Interviewer: The target is the UPF0102 protein HUU47_08950 from Bacteroidota: MTEKSITGKKGEEAAVEYLIKKGYQIISTNKRFGKAEIDIIAKKDTEIVFVEVKTRTSDFFGFPEEFVTDKKIEMMSKAAEQFIEQNSSFTEIRFDIISVIFKNDKYQITHIEDAFTP

The starting design is an 81-residue minibinder: MYDVKKLIKEILEAVKAGDEERMAELKKELFEHIDEFTPEQSQKFLKMAYRYGKGNKDMYFMMMAVADHYAKLQGNYYDLQ

Structure prediction before any mutation:
């Protein structure tokens, strides 16, 4: 059974809705910087936030790889540099993870602010 | 009162050392005291787990438990649309 057609798009949509409810402004979704793709770019106050969305179901074994590798951090850092060059606001860049777990007719959000630093 | 800060520090040290036996012991201790994690301690643990937990199944199970606990503390359950 593939989770991709059910959880991926719904997970990103849930994360966007959550961020809006928490007072974030959504700048873009699925933005490409070269070969890297940033799931969500958002803003709150003076911070630009790059968000990685991790989606899974709670009645499921064998969770997807959720860990952040050095290569991923390097890729996201380069994307952030390119974003800052295009947007003269060099105040703060934050990297967050939003984990979305679907349970029956509900979903659970775990929002990890400042999840890693380059 | 149980010292969650110390537990998190010991888990970080064990995962960095690759001490699998110690990780299993610490996982058991975490499950026994999961309800004593504050929101701040939960987020601190999850930040560590996402960064250092690759390839460690005990860290993965601890991560799931703390993430569920944290979501409960924050009231972050939503209806599907």
């Amino acid at each position: 059974m593939t989770e991709k057609s059910i959880t991926g798009k719904k997970g990103e949509e849930a994360a966007v809705e959550y961020l809006i409810k928490k007072g974030y402004q959504i700048i873009s979704t699925n933005k490409r910087f070269g070969k890297a793709e940033i799931d969500i770019i958002a803003k709150k106050d003076t911070e630009i936030v790059f968000v990685e969305v991790k989606t899974r179901t709670s009645d499921f074994f064998g969770f997807p790889e959720e860990f952040v590798t050095d290569k991923k951090i390097e890729m996201m850092s380069k994307a952030a540099e390119q974003f800052i060059e295009q947007n003269s606001s060099f105040t703060e860049i934050r990297f967050d993870i939003i984990s979305v777990i679907f349970k029956n007719d509900k979903y659970q959000i775990t929002h990890i602010e400042d999840a890693f630093t380059p | 009162m149980y010292d969650v800060k110390k537990l998190i520090k010991e888990i970080l040290e064990a995962v960095k050392a690759g001490d699998e036996e110690r990780m299993a012991e610490l996982k058991k201790e975490l499950f026994e005291h999961i309800d004593e994690f504050t929101p701040e301690q939960s987020q601190k643990f999850l930040k560590m787990a996402y960064r250092y937990g690759k390839g460690n199944k005990d860290m993965y199970f601890m991560m799931m438990a703390v993430a569920d606990h944290y979501a409960k503390l924050q009231g972050n359950y939503y209806d599907l649309q």

How does it sit?

Designer: Its third helix lies against the target's I112 and the stretch from E66 to I73. Its fourth helix reaches the target's F67, K103 and T110, and its tail pairs with the target strand around Y107 and I109. Every structure and binding outcome here is predicted by a model, not measured.

Interviewer: The binder's M64 has no steady contact, and D68 forms a salt bridge with target K103. Is the target predicted to be bound less tightly after M64L+D68E?

Designer: No, about equally tightly. L64 grazes target R56 and I101, while E68 loses the bridge, apparently at little cost. The starting design remains the current lead.

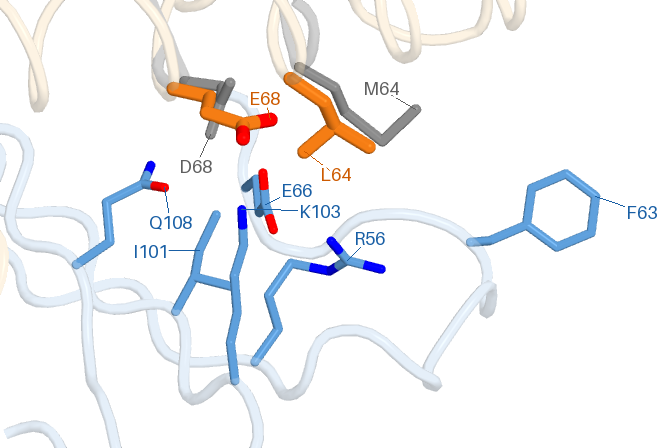
M64L+D68E near target R56, I101 and K103, with old side chains gray, new ones orange and target residues blue. These views use one predicted model apiece and draw its polar contacts as dashes; the text follows the consensus of the predictions, so the two can differ.

Interviewer: G53 and Y60 brush target F67, and Y77 hydrogen-bonds to target Q108. Is G53I+Y60F+Y77M a predicted help or hindrance?

Designer: A hindrance. The candidate has no reliable placement, so the cause is unclear, though the loop may need glycine's flexibility.

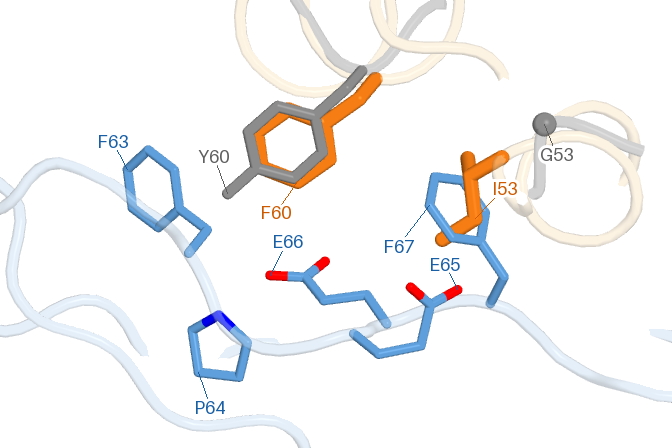
G53I+Y60F overlaid on the earlier pose, near target E66 and F67.

Interviewer: Y50 rests against target E66, I97 and I112, and R51 forms a salt bridge with target D70. Is Y50F+R51H predicted to be favourable?

Designer: No, unfavourable, and its docking is uncertain. Histidine is shorter than arginine and usually uncharged, so it may not sustain the bridge.

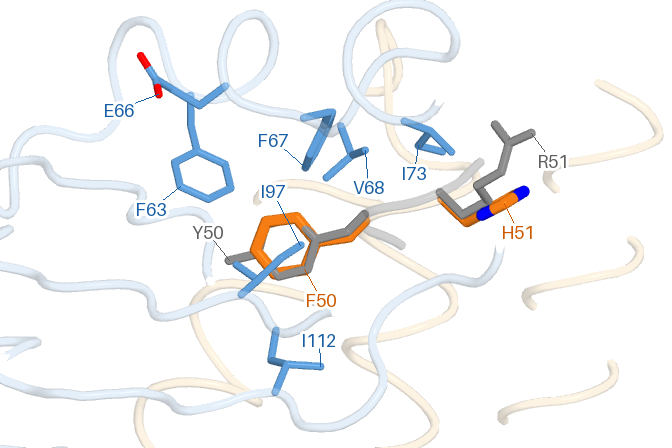
Y50F+R51H near target E66, I73 and I97.

Interviewer: F61 makes no steady contact, M63 lies against target F67, and D68 pairs with target K103. Does F61D+M63L+D68E raise, lower or preserve predicted binding?

Designer: It raises it, making this the current lead. L63 and E68 keep those partners, D61 stays off the target, and Y60 gains target E66. These contacts don't reveal which substitution matters.

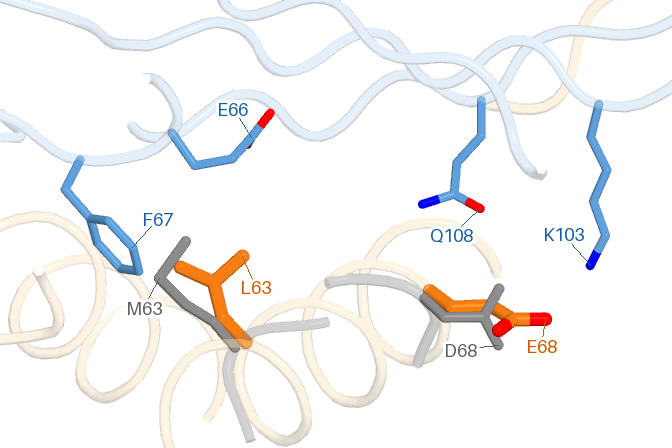
M63L+D68E near target F67 and K103.

Interviewer: K57 touches target F63, and L63 target F67. Would K57L+L63M give a stronger or weaker predicted binder?

Designer: Neither, so the current lead stays. L57 loses its contact, while M63 touches target F61 and F67. Methionine and leucine both seem suited to that aromatic surface.

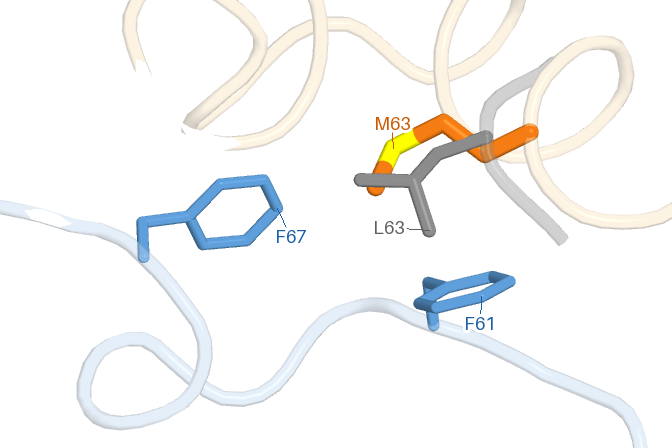
L63M beside target F61 and F67.

Interviewer: A49 grazes target F67. Y50 meets target E66, I97 and I112, with a backbone hydrogen bond to target V68. Does A49I+Y50I loosen predicted binding?

Designer: No, it is about as tight, and the current lead stands. I50 gives up the ring's contacts but leans on target V68 and keeps the backbone bond, so the ring appears dispensable here.

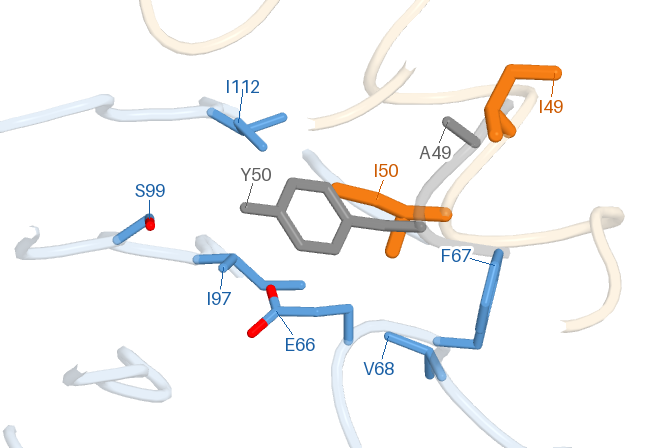
A49I+Y50I near target F67, V68 and I97.

Interviewer: R51 pairs with target D70. L80 nestles against target F102 and Y107 and bonds to the backbone of target D105. What is the predicted verdict on R51H+L80P?

Designer: A hindrance, with no dependable pose. Proline lacks a backbone amide hydrogen, which could disrupt the tail's pairing, but R51H is suspect again too.

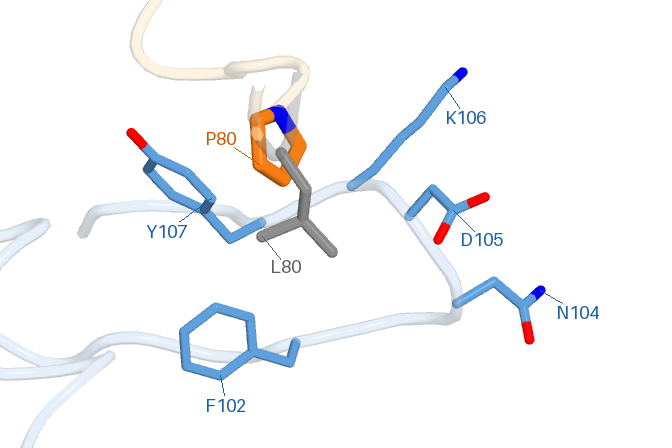
L80P near target F102, D105 and Y107.

Interviewer: L46 touches target I112, and E68 pairs with target K103. Is L46I+E68S favourable in the predictions?

Designer: No, unfavourable. I46 keeps its contact, but S68 loses the salt bridge and Y60 leaves target E66 and F67. The missing charge may contribute, although the bridge was lost earlier without evident harm.

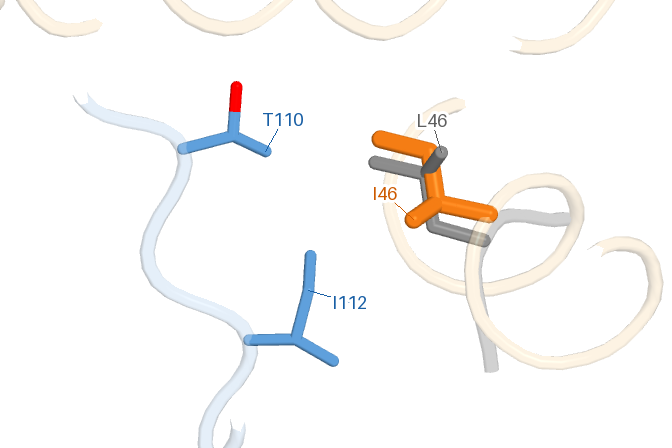
L46I near target T110 and I112.

Interviewer: A49 skims target F67, and Y50 bonds to the backbone of target V68. What does A49P+Y50T do to predicted binding?

Designer: It lowers it sharply, leaving no trustworthy pose. Proline probably distorts the helix that presents this backbone bond, though threonine may share the blame.

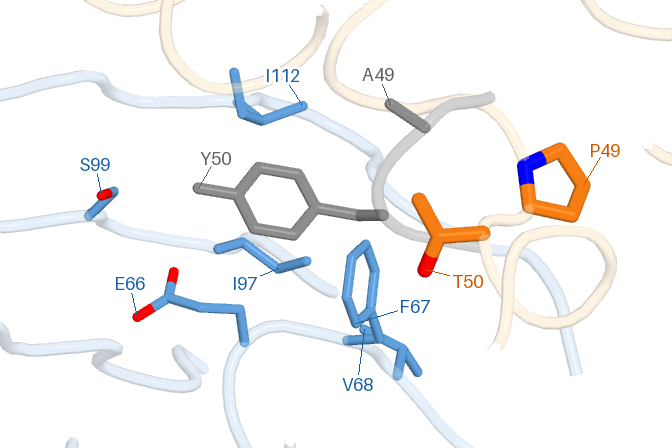
A49P+Y50T overlaid on the earlier pose, near target F67 and V68.

Interviewer: A67 touches target T110 and hydrogen-bonds to it through its backbone. Y77 bonds to target Q108. Is A67L+Y77V predicted to be stronger or weaker?

Designer: Stronger, and it becomes the current lead. L67 keeps the bond and extends to target S99 and I101, while V77 rests on target K106. Leucine plausibly covers surface that alanine cannot reach, and valine suits strands, so either could contribute.

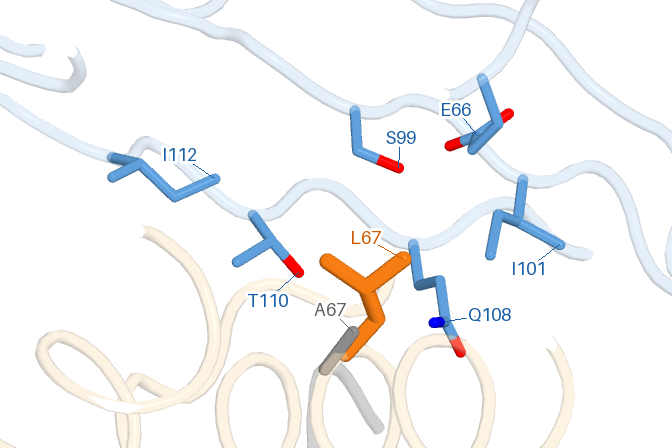
A67L near target S99, I101 and T110.

Interviewer: Y50 contacts target E66, I97 and I112, the binder's K54 contacts target F67 and T69, and L63 contacts target E66 and F67. Is the predicted grip looser after Y50W+K54R+L63I?

Designer: Yes, much looser. W50 loses the backbone bond to target V68, R54 leaves target F67, and I63 leaves target E66. Tryptophan may be too bulky here, but it isn't tested alone.

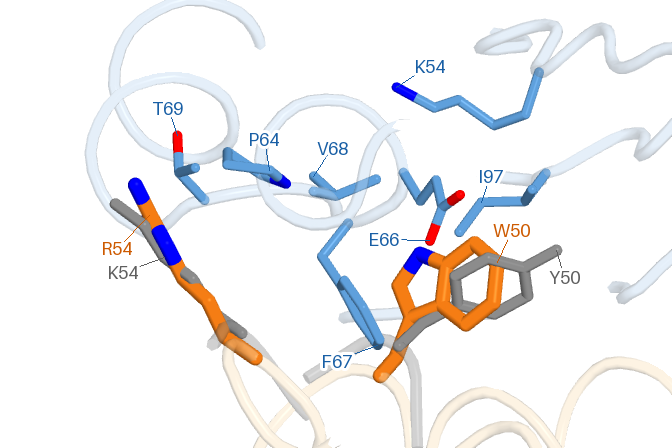
Y50W+K54R near target F67, V68 and T69.

Interviewer: Y60 hydrogen-bonds to target R56, L67 covers target S99, I101 and T110, and Y78 lies on target Y107 and I109. Is Y60K+L67V+Y78M expected to help or hinder?

Designer: To hinder. K60 merely brushes target F67, and V67 packs only against target I101. M78 reaches target E17 and Y18 but keeps only its backbone bond with target Y107. That added reach apparently doesn't offset the losses.

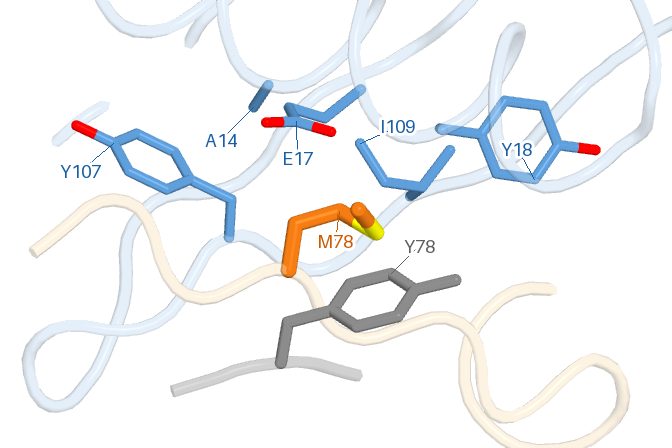
Y78M near target E17, Y18, Y107 and I109.

Interviewer: E68 pairs with target K103, and Y78 both packs against and backbone-bonds to target Y107. Is E68N+Y78N a favourable prediction?

Designer: No, unfavourable. The salt bridge and that backbone bond disappear, and both asparagines make only glancing contact. A small polar group probably replaces tyrosine's broad face poorly.

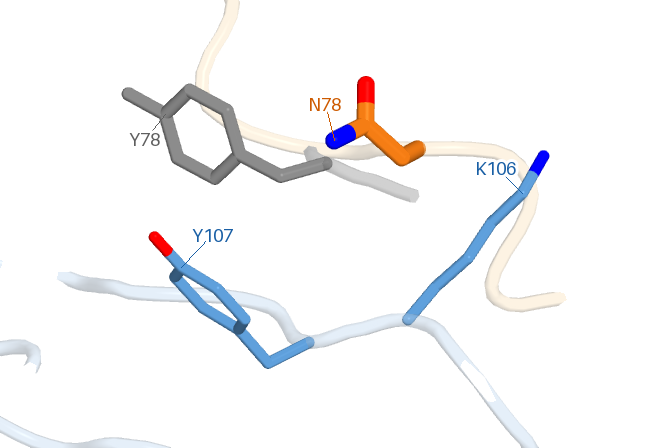
Y78N near target K106 and Y107, with the old binder overlaid on the new pose.

Interviewer: A49 and G53 both lightly touch target F67. Does A49S+G53K raise, lower or preserve predicted binding?

Designer: It lowers it greatly. Neither new residue makes much contact, and the binder's K54 loses target F67 and T69. Replacing glycine may reshape the loop.

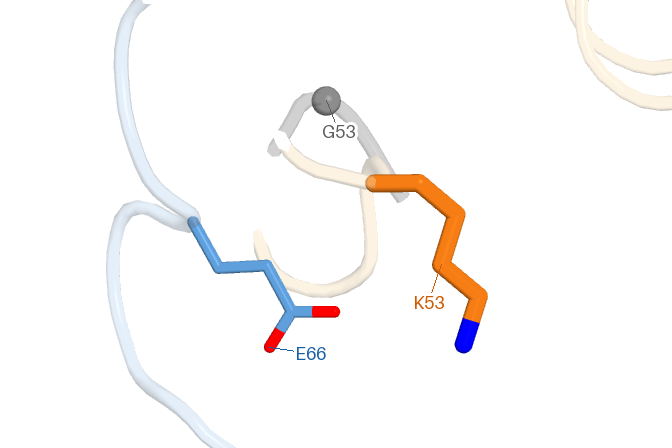
G53K near target E66, with the old binder overlaid on the new pose.

Interviewer: R51 reaches target D70 and I73, and L63 reaches target E66 and F67. Would R51K+L63V be stronger or weaker in the model?

Designer: Weaker. K51 has no steady contact despite its charge, and V63 keeps only target F67. Arginine's longer reach and broad charged group may matter.

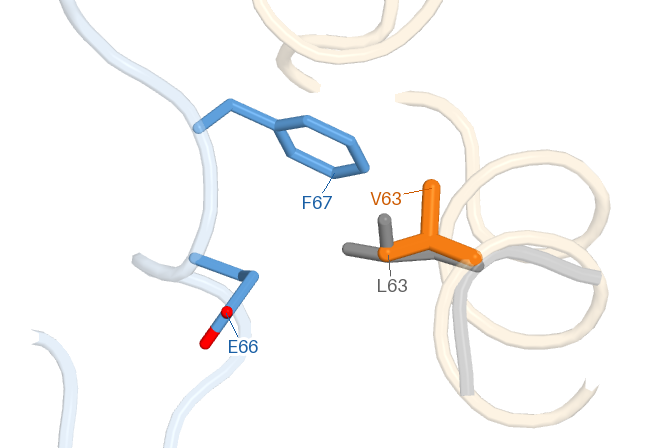
L63V near target E66 and F67.

Interviewer: L67 spans target S99, I101 and T110, and Y70 also touches target T110. Is predicted binding less tight after L67T+Y70S?

Designer: No, tighter, giving a new current lead. T67 retains only target T110, including the backbone bond, and S70 hardly touches it. Meanwhile Q43 gains a bond to the backbone of target H111, and M64 reaches target I101. Smaller side chains may let the binder settle differently.

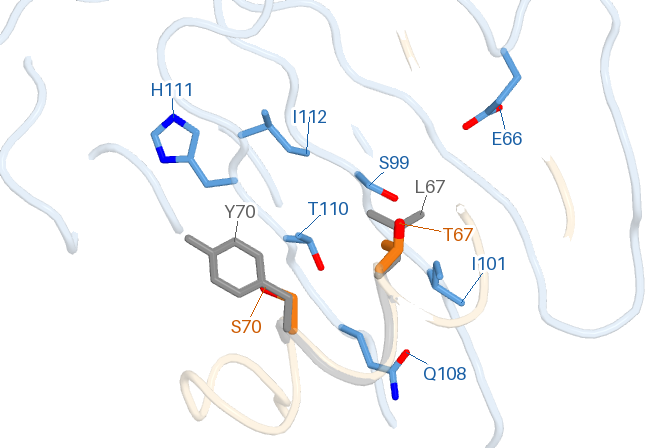
L67T+Y70S near target I101, T110 and H111.

Interviewer: L63 rests on target F67, S70 grazes target T110, and L80 backbone-bonds to target D105 while touching target F102. Is L63I+S70P+L80I a predicted help or hindrance?

Designer: A large hindrance. I63 keeps its contact, but I80 loses both of those, and T67 loses target T110. Proline may bend the fourth helix, though all three substitutions are suspects.

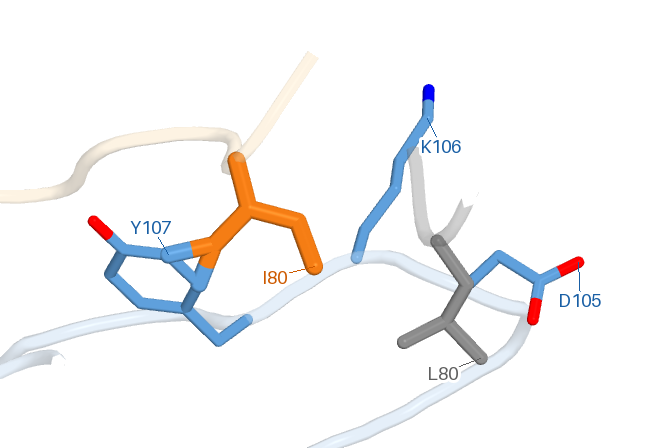
L80I near target D105, K106 and Y107, with the old binder overlaid on the new pose.

Interviewer: Y60 contacts target R56, F61, G62, E66 and F67. M64 touches target R56 and I101, and T67 holds target T110. Is Y60S+M64L+T67L predicted to be favourable?

Designer: Yes, and it becomes the current lead. L67 regains target S99 and I101, while S60 and L64 make little contact. Restored leucine packing may help, and tyrosine's many contacts at 60 seem unnecessary.

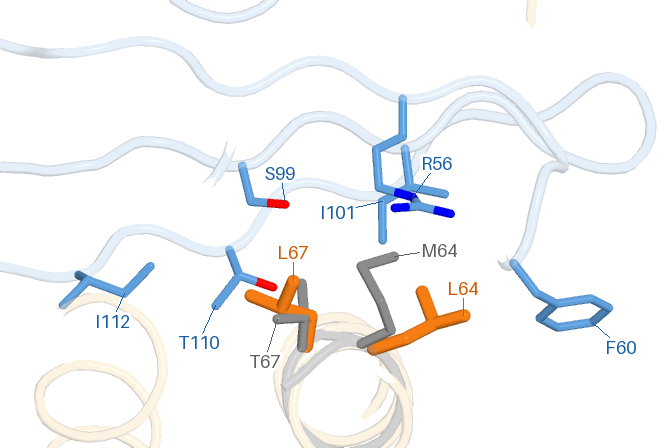
M64L+T67L near target S99, I101 and T110.

Interviewer: Q43 bonds to the backbone of target H111 and E113, K72 brushes target Q108, and N76 pairs with target I109. What does Q43W+K72Q+N76Y do to predicted binding?

Designer: It lowers it sharply. Y76 adds target Y18 and K22, and Q72 changes little. However, W43 loses the bond to target H111, and K47 loses target I112 and E113. Tryptophan may crowd this polar backbone edge.

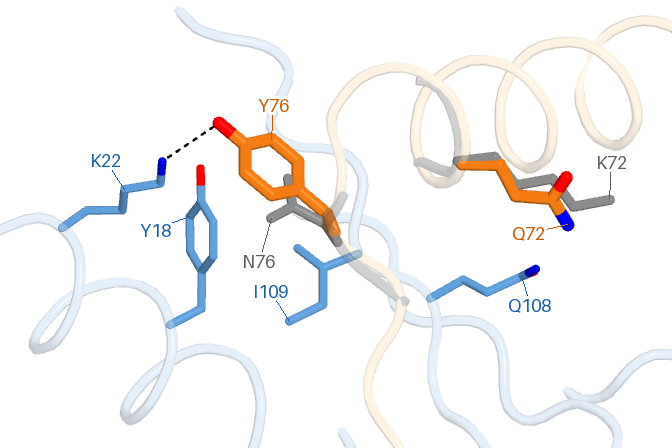
K72Q+N76Y near target Y18, K22, Q108 and I109.

Interviewer: Which design comes out best overall?

Designer: The one carrying Y60S+F61D+M63L+M64L+A67L+D68E+Y70S+Y77V. It has a confident modelled interface and is predicted to bind far better than the start. Its sequence is: MYDVKKLIKEILEAVKAGDEERMAELKKELFEHIDEFTPEQSQKFLKMAYRYGKGNKDMSDMLLAVLEHSAKLQGNVYDLQ

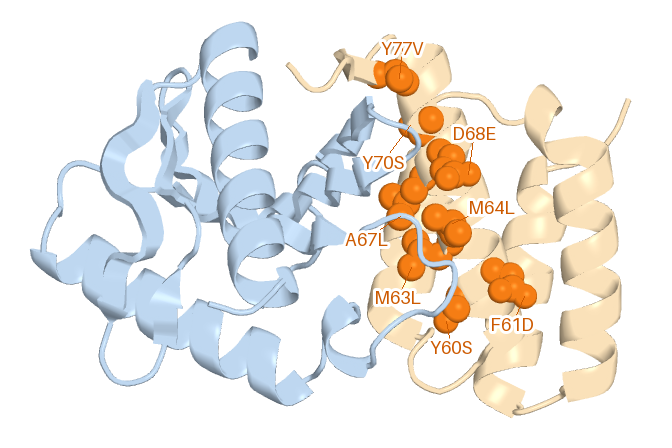
The whole final complex, with the target pale blue, the binder pale orange and side chains that differ from the start as orange spheres.

Interviewer: What does this target want from a binder?

Designer: The predictions favor a tail, binder positions 76 to 80, paired along the target's strand, with tyrosine at 78 and leucine at 80. Around target I112 and the neighbouring backbone, they favor keeping Q43, L46 and K47. Position 50 takes tyrosine, or isoleucine alongside I49, with its backbone bonded to target V68.

They also favor arginine at 51 for target D70, an acid at 68 for target K103, and leucine or methionine at 63 for target F67. Leucine at 67 covers target S99, I101 and T110, although threonine also appears in an improved candidate. Positions 60 and 70 can be small.

They disfavor proline in the helices or at 80, replacing G53, tryptophan at 43 or 50, and isoleucine or valine at 63. Every candidate combines substitutions, so each single-position preference remains an inference.